A tryptophan on a β-strand, with phenylalanines beside it and polar side chains around them, marked the binding site on bacterial 3-methyl-2-oxobutanoate hydroxymethyltransferase. All structures and outcomes described here were computed, not measured by experiment.

The target sequence: MKLLVIIFASTIFTSTFAQNQFSEADAHKVVNIFFEGFHKGDTLLMKSVMANAIIMQTAYTDKKGRPKLNSDDPNGFLSAIANRQADQKWDERLLDYKVEIDGNLAHVWTPYEFWFNENFSHCGANSFTLAKFDDGWKIIHLIDSRRKEGCK

The starting minibinder, 76 residues long: SSEEEKQLKELKKLADILEALAEKLKSGGGGSDEEDIEEELADLSFEFMMQVNKLAANNPEAKKKLQKMMKRVFNQ

The two are predicted to dock like this:
Amino acid sequence: MKLLVIIFASTIFTSTFAQNQFSEADAHKVVNIFFEGFHKGDTLLMKSVMANAIIMQTAYTDKKGRPKLNSDDPNGFLSAIANRQADQKWDERLLDYKVEIDGNLAHVWTPYEFWFNENFSHCGANSFTLAKFDDGWKIIHLIDSRRKEGCK
Amino acid sequence: SSEEEKQLKELKKLADILEALAEKLKSGGGGSDEEDIEEELADLSFEFMMQVNKLAANNPEAKKKLQKMMKRVFNQ
């Protein structure tokens, strides 16, 4: 009789937490997969975490001091990644992650430095909006800021 | 194609700036300004690469000119 009670109690608690939650570590992983592809020139890997209708933008200040928003064509961006010369090292260094998660929506904020061929180029922050799809979590919006001052 | 010619002209200007910055580094521009020149060179080189690759992807006719420009800039 005591052995049957123990078996019943142990089956209730075993699995609910580990299988169903999208965690901050999972959000880190989505962003890190995107940048692994970026660093390697692996556009298939990048596309594995990009929504088909992804919006890609850069918020910056032009040489005349005017605020600007550039909207990139995602296919043009991926083509630039795929076609870069083999001797060019593109190095986006993420300095931190700040994550918010609410159901099927997540946001990841990453301050960054960009280094080109081992020289500092610029800094800023990335804003990633993630959403859940049937085949996994995807980036639906990436917008970054870009500056040369106040870096590091 | 006239819009593509404008973009190609702007890329040629950027290539000239990149070559001038690289020459400053080689000719002993490494005084107090060396770090600033290196940072500007890296930033403009990235912008040049992104713009060249985007234009080449959309314009096969311009691809050979853009590849020659890339070799000029990076074979300094």

The binder laid its second helix across this patch, formed by the target's Trp90, Phe114 and Phe116. Each step mutated the baseline, meaning the best design so far, and was judged against it.

The first step was A42N, at a helix 2 alanine that rested against the target's Asn119 and Ser121. When it was introduced, predicted binding weakened. No reliable pose emerged, so I could only suspect that asparagine was too large for this close approach.

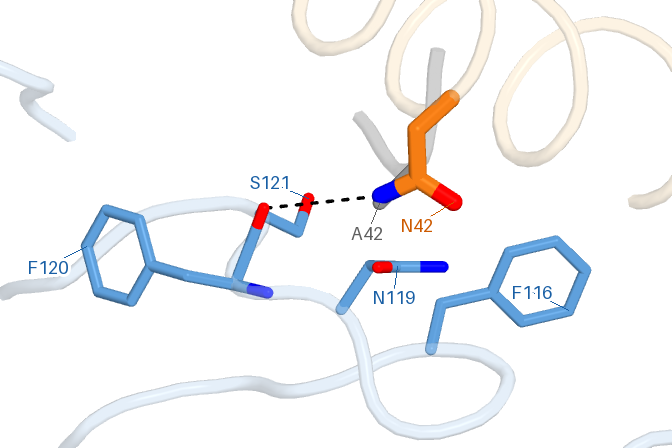
A42N near the target's Asn119 and Ser121, with the old side chain gray, the new one orange and target residues blue. Only one of the repeated predictions is pictured each time, with dashes for its possible hydrogen bonds; the description keeps to bonds found in a majority of the models.

F46Y added a hydroxyl to the helix 2 ring that nestled among the target's Trp90, Phe114, Phe116 and His122. It yielded a binder predicted to be about equivalent to the baseline, and was not kept. The pose was uncertain, but the hydroxyl seemed tolerable.

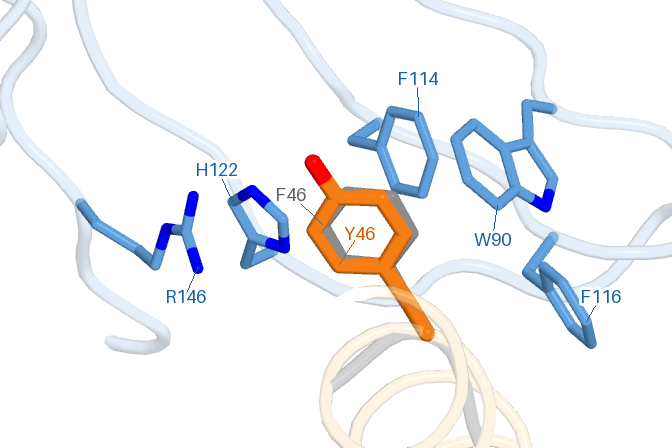
F46Y among the target's Trp90, Phe114, Phe116 and His122.

E40A/S45D/M70Q changed the binder's Glu40, salt-bridged to the target's Lys148, along with Ser45 and helix 3's Met70, which touched the target's Phe116 and Gln85 respectively. The model expected binding to fall, and could not place the variant with confidence. Losing the ion pair or pressing a carboxylate against an aromatic ring could each have been responsible.

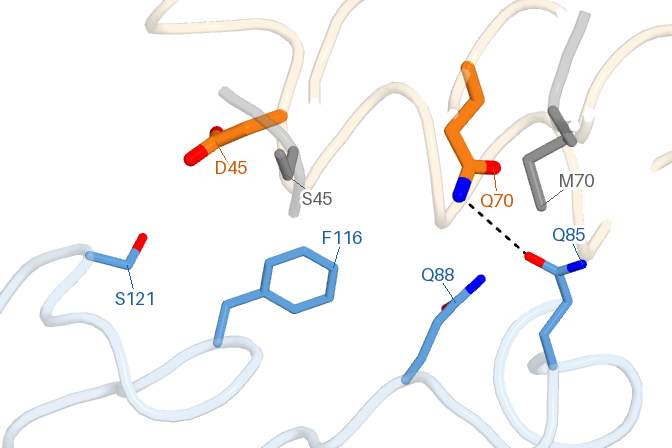
M70Q and S45D with the target's Gln85, Gln88 and Phe116.

F46Q put a flexible amide in place of the binder's ring in the Trp90 patch. It appeared detrimental to predicted binding. There was no dependable pose, but since tyrosine had been tolerated, the missing aromatic surface was the likely cause.

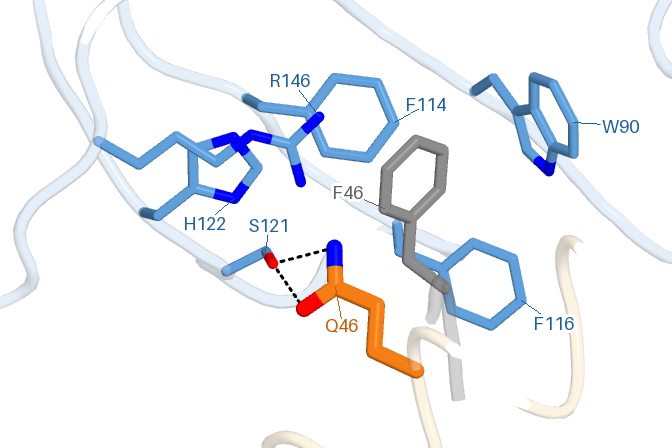
F46Q facing the target's Trp90, Phe114 and Phe116.

In E39D/D43N/N59A, the binder's Glu39 had leaned on the target's Phe120, and its Asp43 had hydrogen-bonded to the target's Ser121 and paired with Lys148. Asn59, in a binder loop, had no lasting contact. With these mutations introduced, computed affinity fell and the docking was uncertain. Shorter reach at 39 and lost charge at 43 were both plausible reasons.

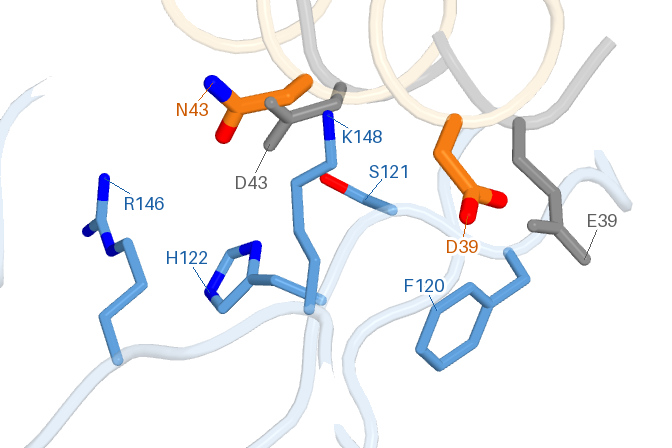
D43N and E39D beside the target's Phe120, Ser121 and Lys148.

K24A/S45G/M49V altered a helix 1 lysine with no steady partner, plus the binder's Ser45 and Met49. Those both lay against the target's Phe116, and the methionine also reached Gln88. When the set went into the baseline, modelled binding weakened, with no convincing pose. Glycine and β-branched valine are poor helix formers and offer less surface, which may have hurt.

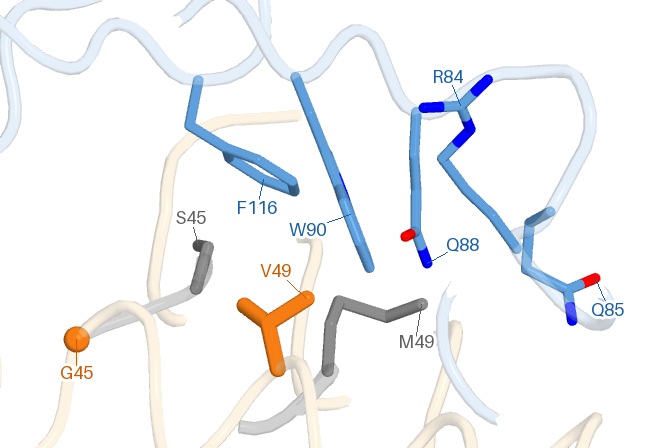
M49V and S45G near the target's Gln88, Trp90 and Phe116.

D43A/K54R removed the binder carboxylate that engaged the target's Ser121 and Lys148, and swapped the helix 2 lysine paired with the target's Asp72. Applied together, they yielded a binder predicted to be looser, its position unresolved. Arginine kept the positive charge, so I suspected the alanine, though the two were never separated.

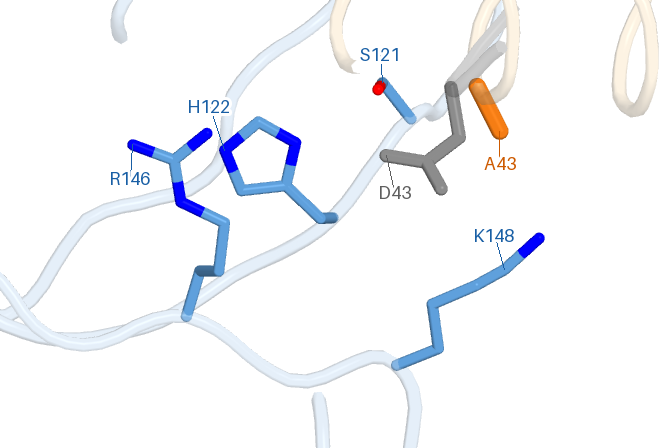
D43A with the target's Ser121, His122 and Lys148.

E38K/D43E/F46Y reversed a helix 2 charge that grazed the target's Asn119, lengthened the acid facing Ser121 and Lys148, and again put tyrosine in the aromatic patch. The model expected binding to hold, and the baseline stood. The binder's Lys38 still only brushed Asn119, while Glu43 kept the salt bridge and made a backbone hydrogen bond with Ser121. Tyr46 met the target's Trp90 and Phe114, but not Phe116 or His122. Retaining an acid and a ring apparently sufficed.

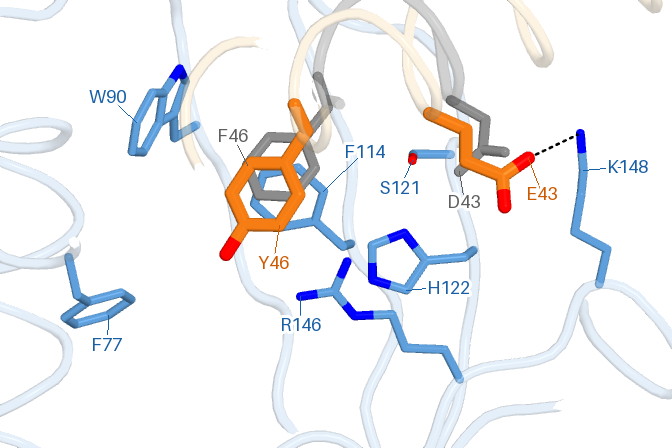
F46Y and D43E with the target's Trp90, Phe114, Ser121 and Lys148.

E39Q/N53H/A57S ran along helix 2, at residues that respectively touched the target's Phe120, rested on Ala80 and skimmed Ser79. The combination appeared detrimental to computed binding. Without a trustworthy pose, I could not choose among lost charge, a bulky imidazole against the target's helix, and serine's weaker helix preference.

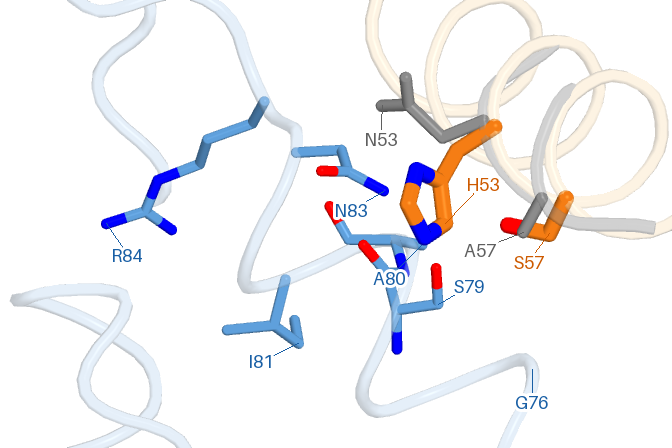
N53H and A57S, laid onto the earlier design's pose, near the target's Ser79, Ala80 and Asn83.

E40L replaced only the binder glutamate that paired with the target's Lys148. With leucine introduced, predicted affinity fell, and no clear pose formed. Both variants lacking this acid had now lost ground, suggesting that its charge mattered in the starting design.

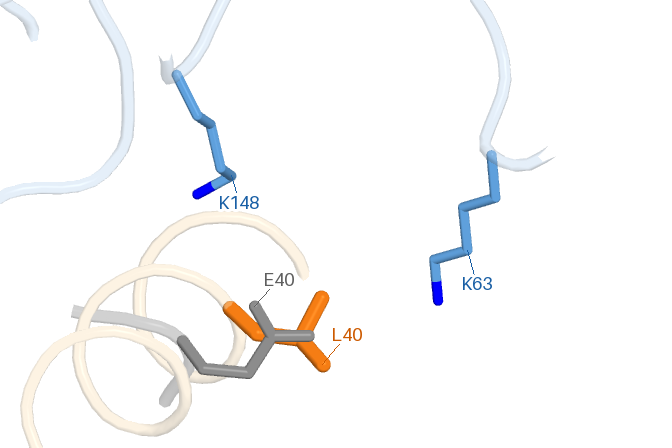
E40L with the target's Lys63 and Lys148.

F46I exchanged the binder's ring against the target's Trp90 and neighbouring aromatics for a branched aliphatic group. When it was introduced, binding was predicted to weaken. The placement was unreliable, but hydrophobicity alone seemed insufficient where a flat ring had fitted.

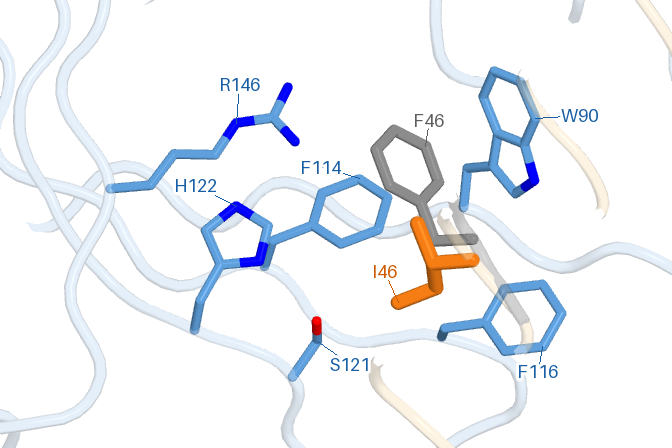
F46I among the target's Trp90, Phe114, Phe116 and His122.

D16K/M70I reversed a helix 1 charge that had no steady target contact and replaced the helix 3 methionine lying on the target's Gln85. It yielded a binder predicted to be far tighter, which became the baseline. The contacts at these sites did not explain the gain: Ile70 still touched Gln85, and Lys16 found no partner. Helix 2 did sit differently, with Met49 against the target's Arg84, Gln88 and Trp90, and Asp43 hydrogen-bonded to Ser121 and His122 without its Lys148 bridge. The binder's fold may have settled better, but neither mutation could be credited alone.

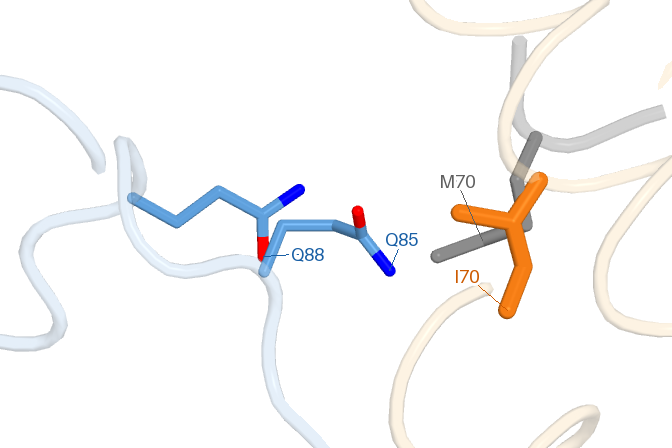
M70I beside the target's Gln85 and Gln88.

M49L/N53K/F74A changed that repositioned methionine, the binder asparagine now against the target's Ala80 and Asn83, and a helix 3 phenylalanine just reaching Gln88. For this set, the model expected binding to fall sharply and offered no firm pose. Lysine may have crowded the target's helix, or the other mutations may have spoiled hydrophobic packing.

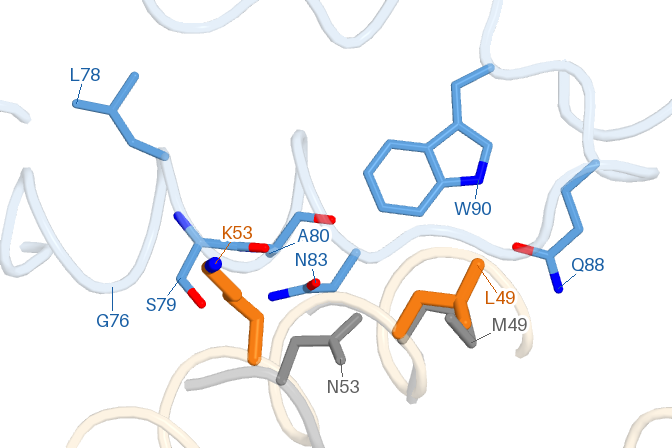
N53K and M49L, superimposed on the earlier design's pose, with the target's Ala80, Asn83, Gln88 and Trp90.

E38D/D43N/F46V shortened the binder acid at the edge of the target's Asn119, neutralized the one bonded to Ser121 and His122, and took the ring out of the Trp90 patch. It appeared severely detrimental to predicted binding. No credible pose remained, though the result fitted earlier losses in variants lacking the ring at 46 or the charge at 43.

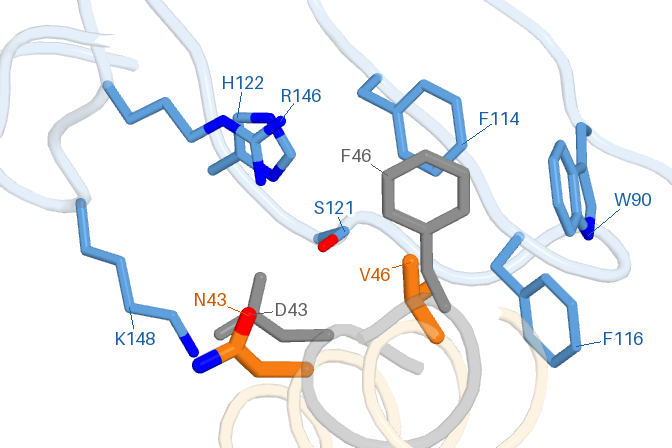
F46V and D43N near the target's Trp90, Phe114, Ser121 and His122.

E39D/F46L trimmed the binder glutamate lying on the target's Phe120 and substituted leucine for the ring against Trp90. With both introduced, modelled affinity fell steeply, leaving the docking undefined. Leucine probably could not stand in for an aromatic face, although E39D had also featured in an earlier loss and may have contributed.

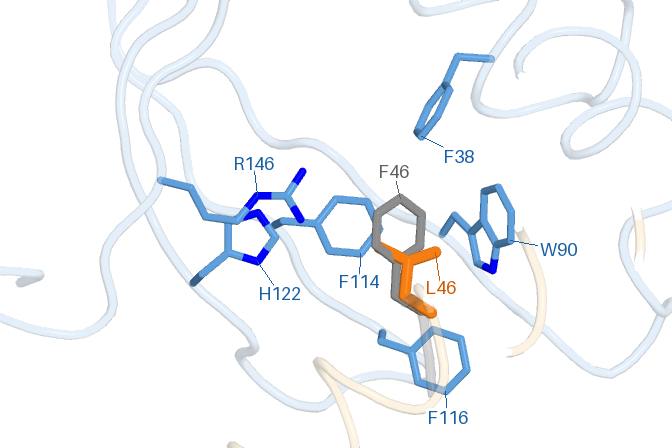
F46L facing the target's Trp90, Phe114, Phe116 and His122.

D43R put a long cation where the binder's aspartate hydrogen-bonded to the target's Ser121 and His122. When it entered the baseline, predicted binding was greatly weakened. With no secure pose to inspect, I inferred broken hydrogen bonds and repulsion from the target's nearby Arg146 and Lys148.

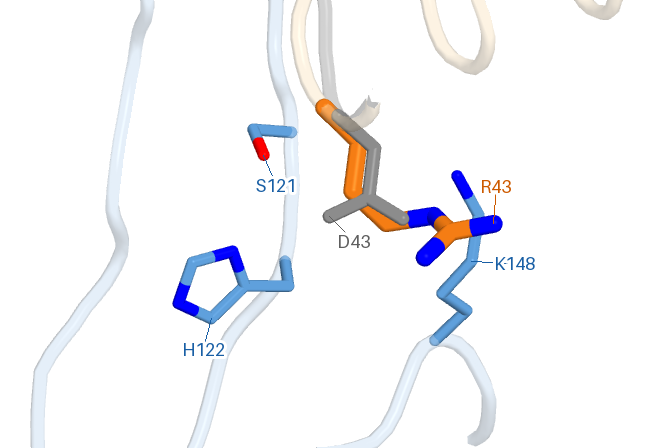
D43R, overlaid on the earlier design's pose, with the target's Ser121, His122 and Lys148.

M50Y replaced the helix 2 methionine seated against the target's Phe77, Ala80 and Trp90. Applied to this binder, it yielded tighter predicted binding and was carried forward. Tyr50 kept those neighbours, and also touched and hydrogen-bonded to the target's Asp72. A ring with a polar tip seemed well suited to a hydrophobic surface ending at an acid. Elsewhere, the binder's Met49 and Phe74 gained contact with Phe116, and Asn53 made a backbone hydrogen bond with Asn83, while Met49 left Trp90 and Ile70 left Gln85.

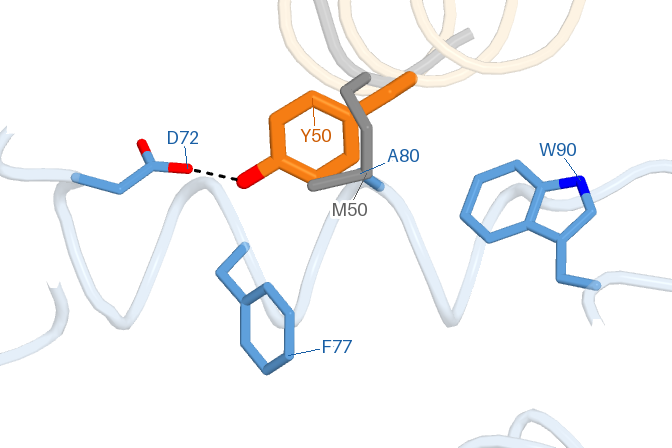
M50Y with the target's Asp72, Phe77, Ala80 and Trp90.

K12E/E47D/N58K shortened a helix 2 glutamate that only glanced off the target's Arg146, and changed positions on helices 1 and 2 that lacked steady contacts. The model expected binding to rise, and all three were kept. The binder's Asp47 formed a salt bridge with Arg146, as did Asp43, whereas Glu12 and Lys58 stayed unengaged. The shorter acid may have positioned the arginine better, but it was never tested alone.

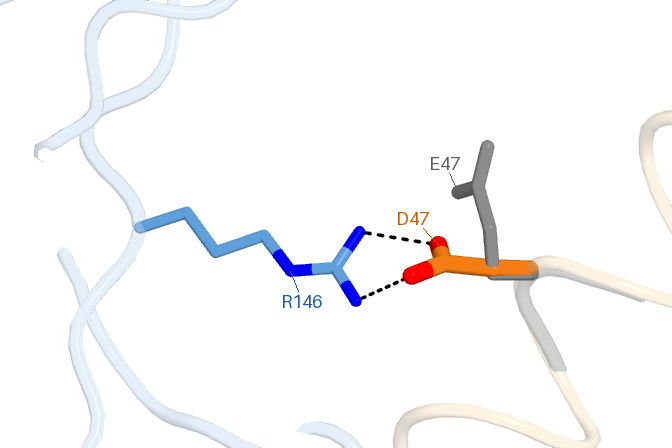
E47D beside the target's Arg146.

The best design overall thus carried K12E/D16K/E47D/M50Y/N58K/M70I. It had a confidently modelled interface and was predicted to bind far better than the start.

Its sequence: SSEEEKQLKELEKLAKILEALAEKLKSGGGGSDEEDIEEELADLSFDFMYQVNKLAAKNPEAKKKLQKMIKRVFNQ

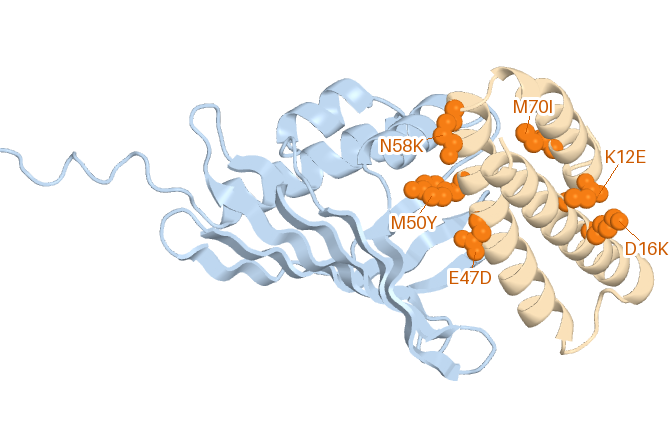
The whole final complex, with the target pale blue, the binder pale orange and side chains that differ from the start as orange spheres.

The predictions favored a helix presenting aromatic rings to the target's Trp90: phenylalanine at binder position 46, with tyrosine tolerated, and tyrosine at 50, where it also reached Asp72. Around that core they favored complementary charges, with the binder's Asp43 and Asp47 facing Arg146, Asp43 also bonding to Ser121 and His122, and Lys54 pairing with Asp72. The binder's small Ala42 and Ser45, together with Glu39, Met49 and Asn53, filled out the face, although of these only Ala42 was probed alone. Its Phe74 and Gln76 added contacts with the target's Phe116 and Asp87, and Lys16 with Ile70 was worth keeping as a pair, despite the lack of an evident mechanism.

The changes to avoid, by the same predictions, were a nonaromatic residue at 46, arginine at 43, asparagine at 42 and loss of the acid at 40. Neutralizing position 43 also looked costly, though that evidence came only from combined mutations.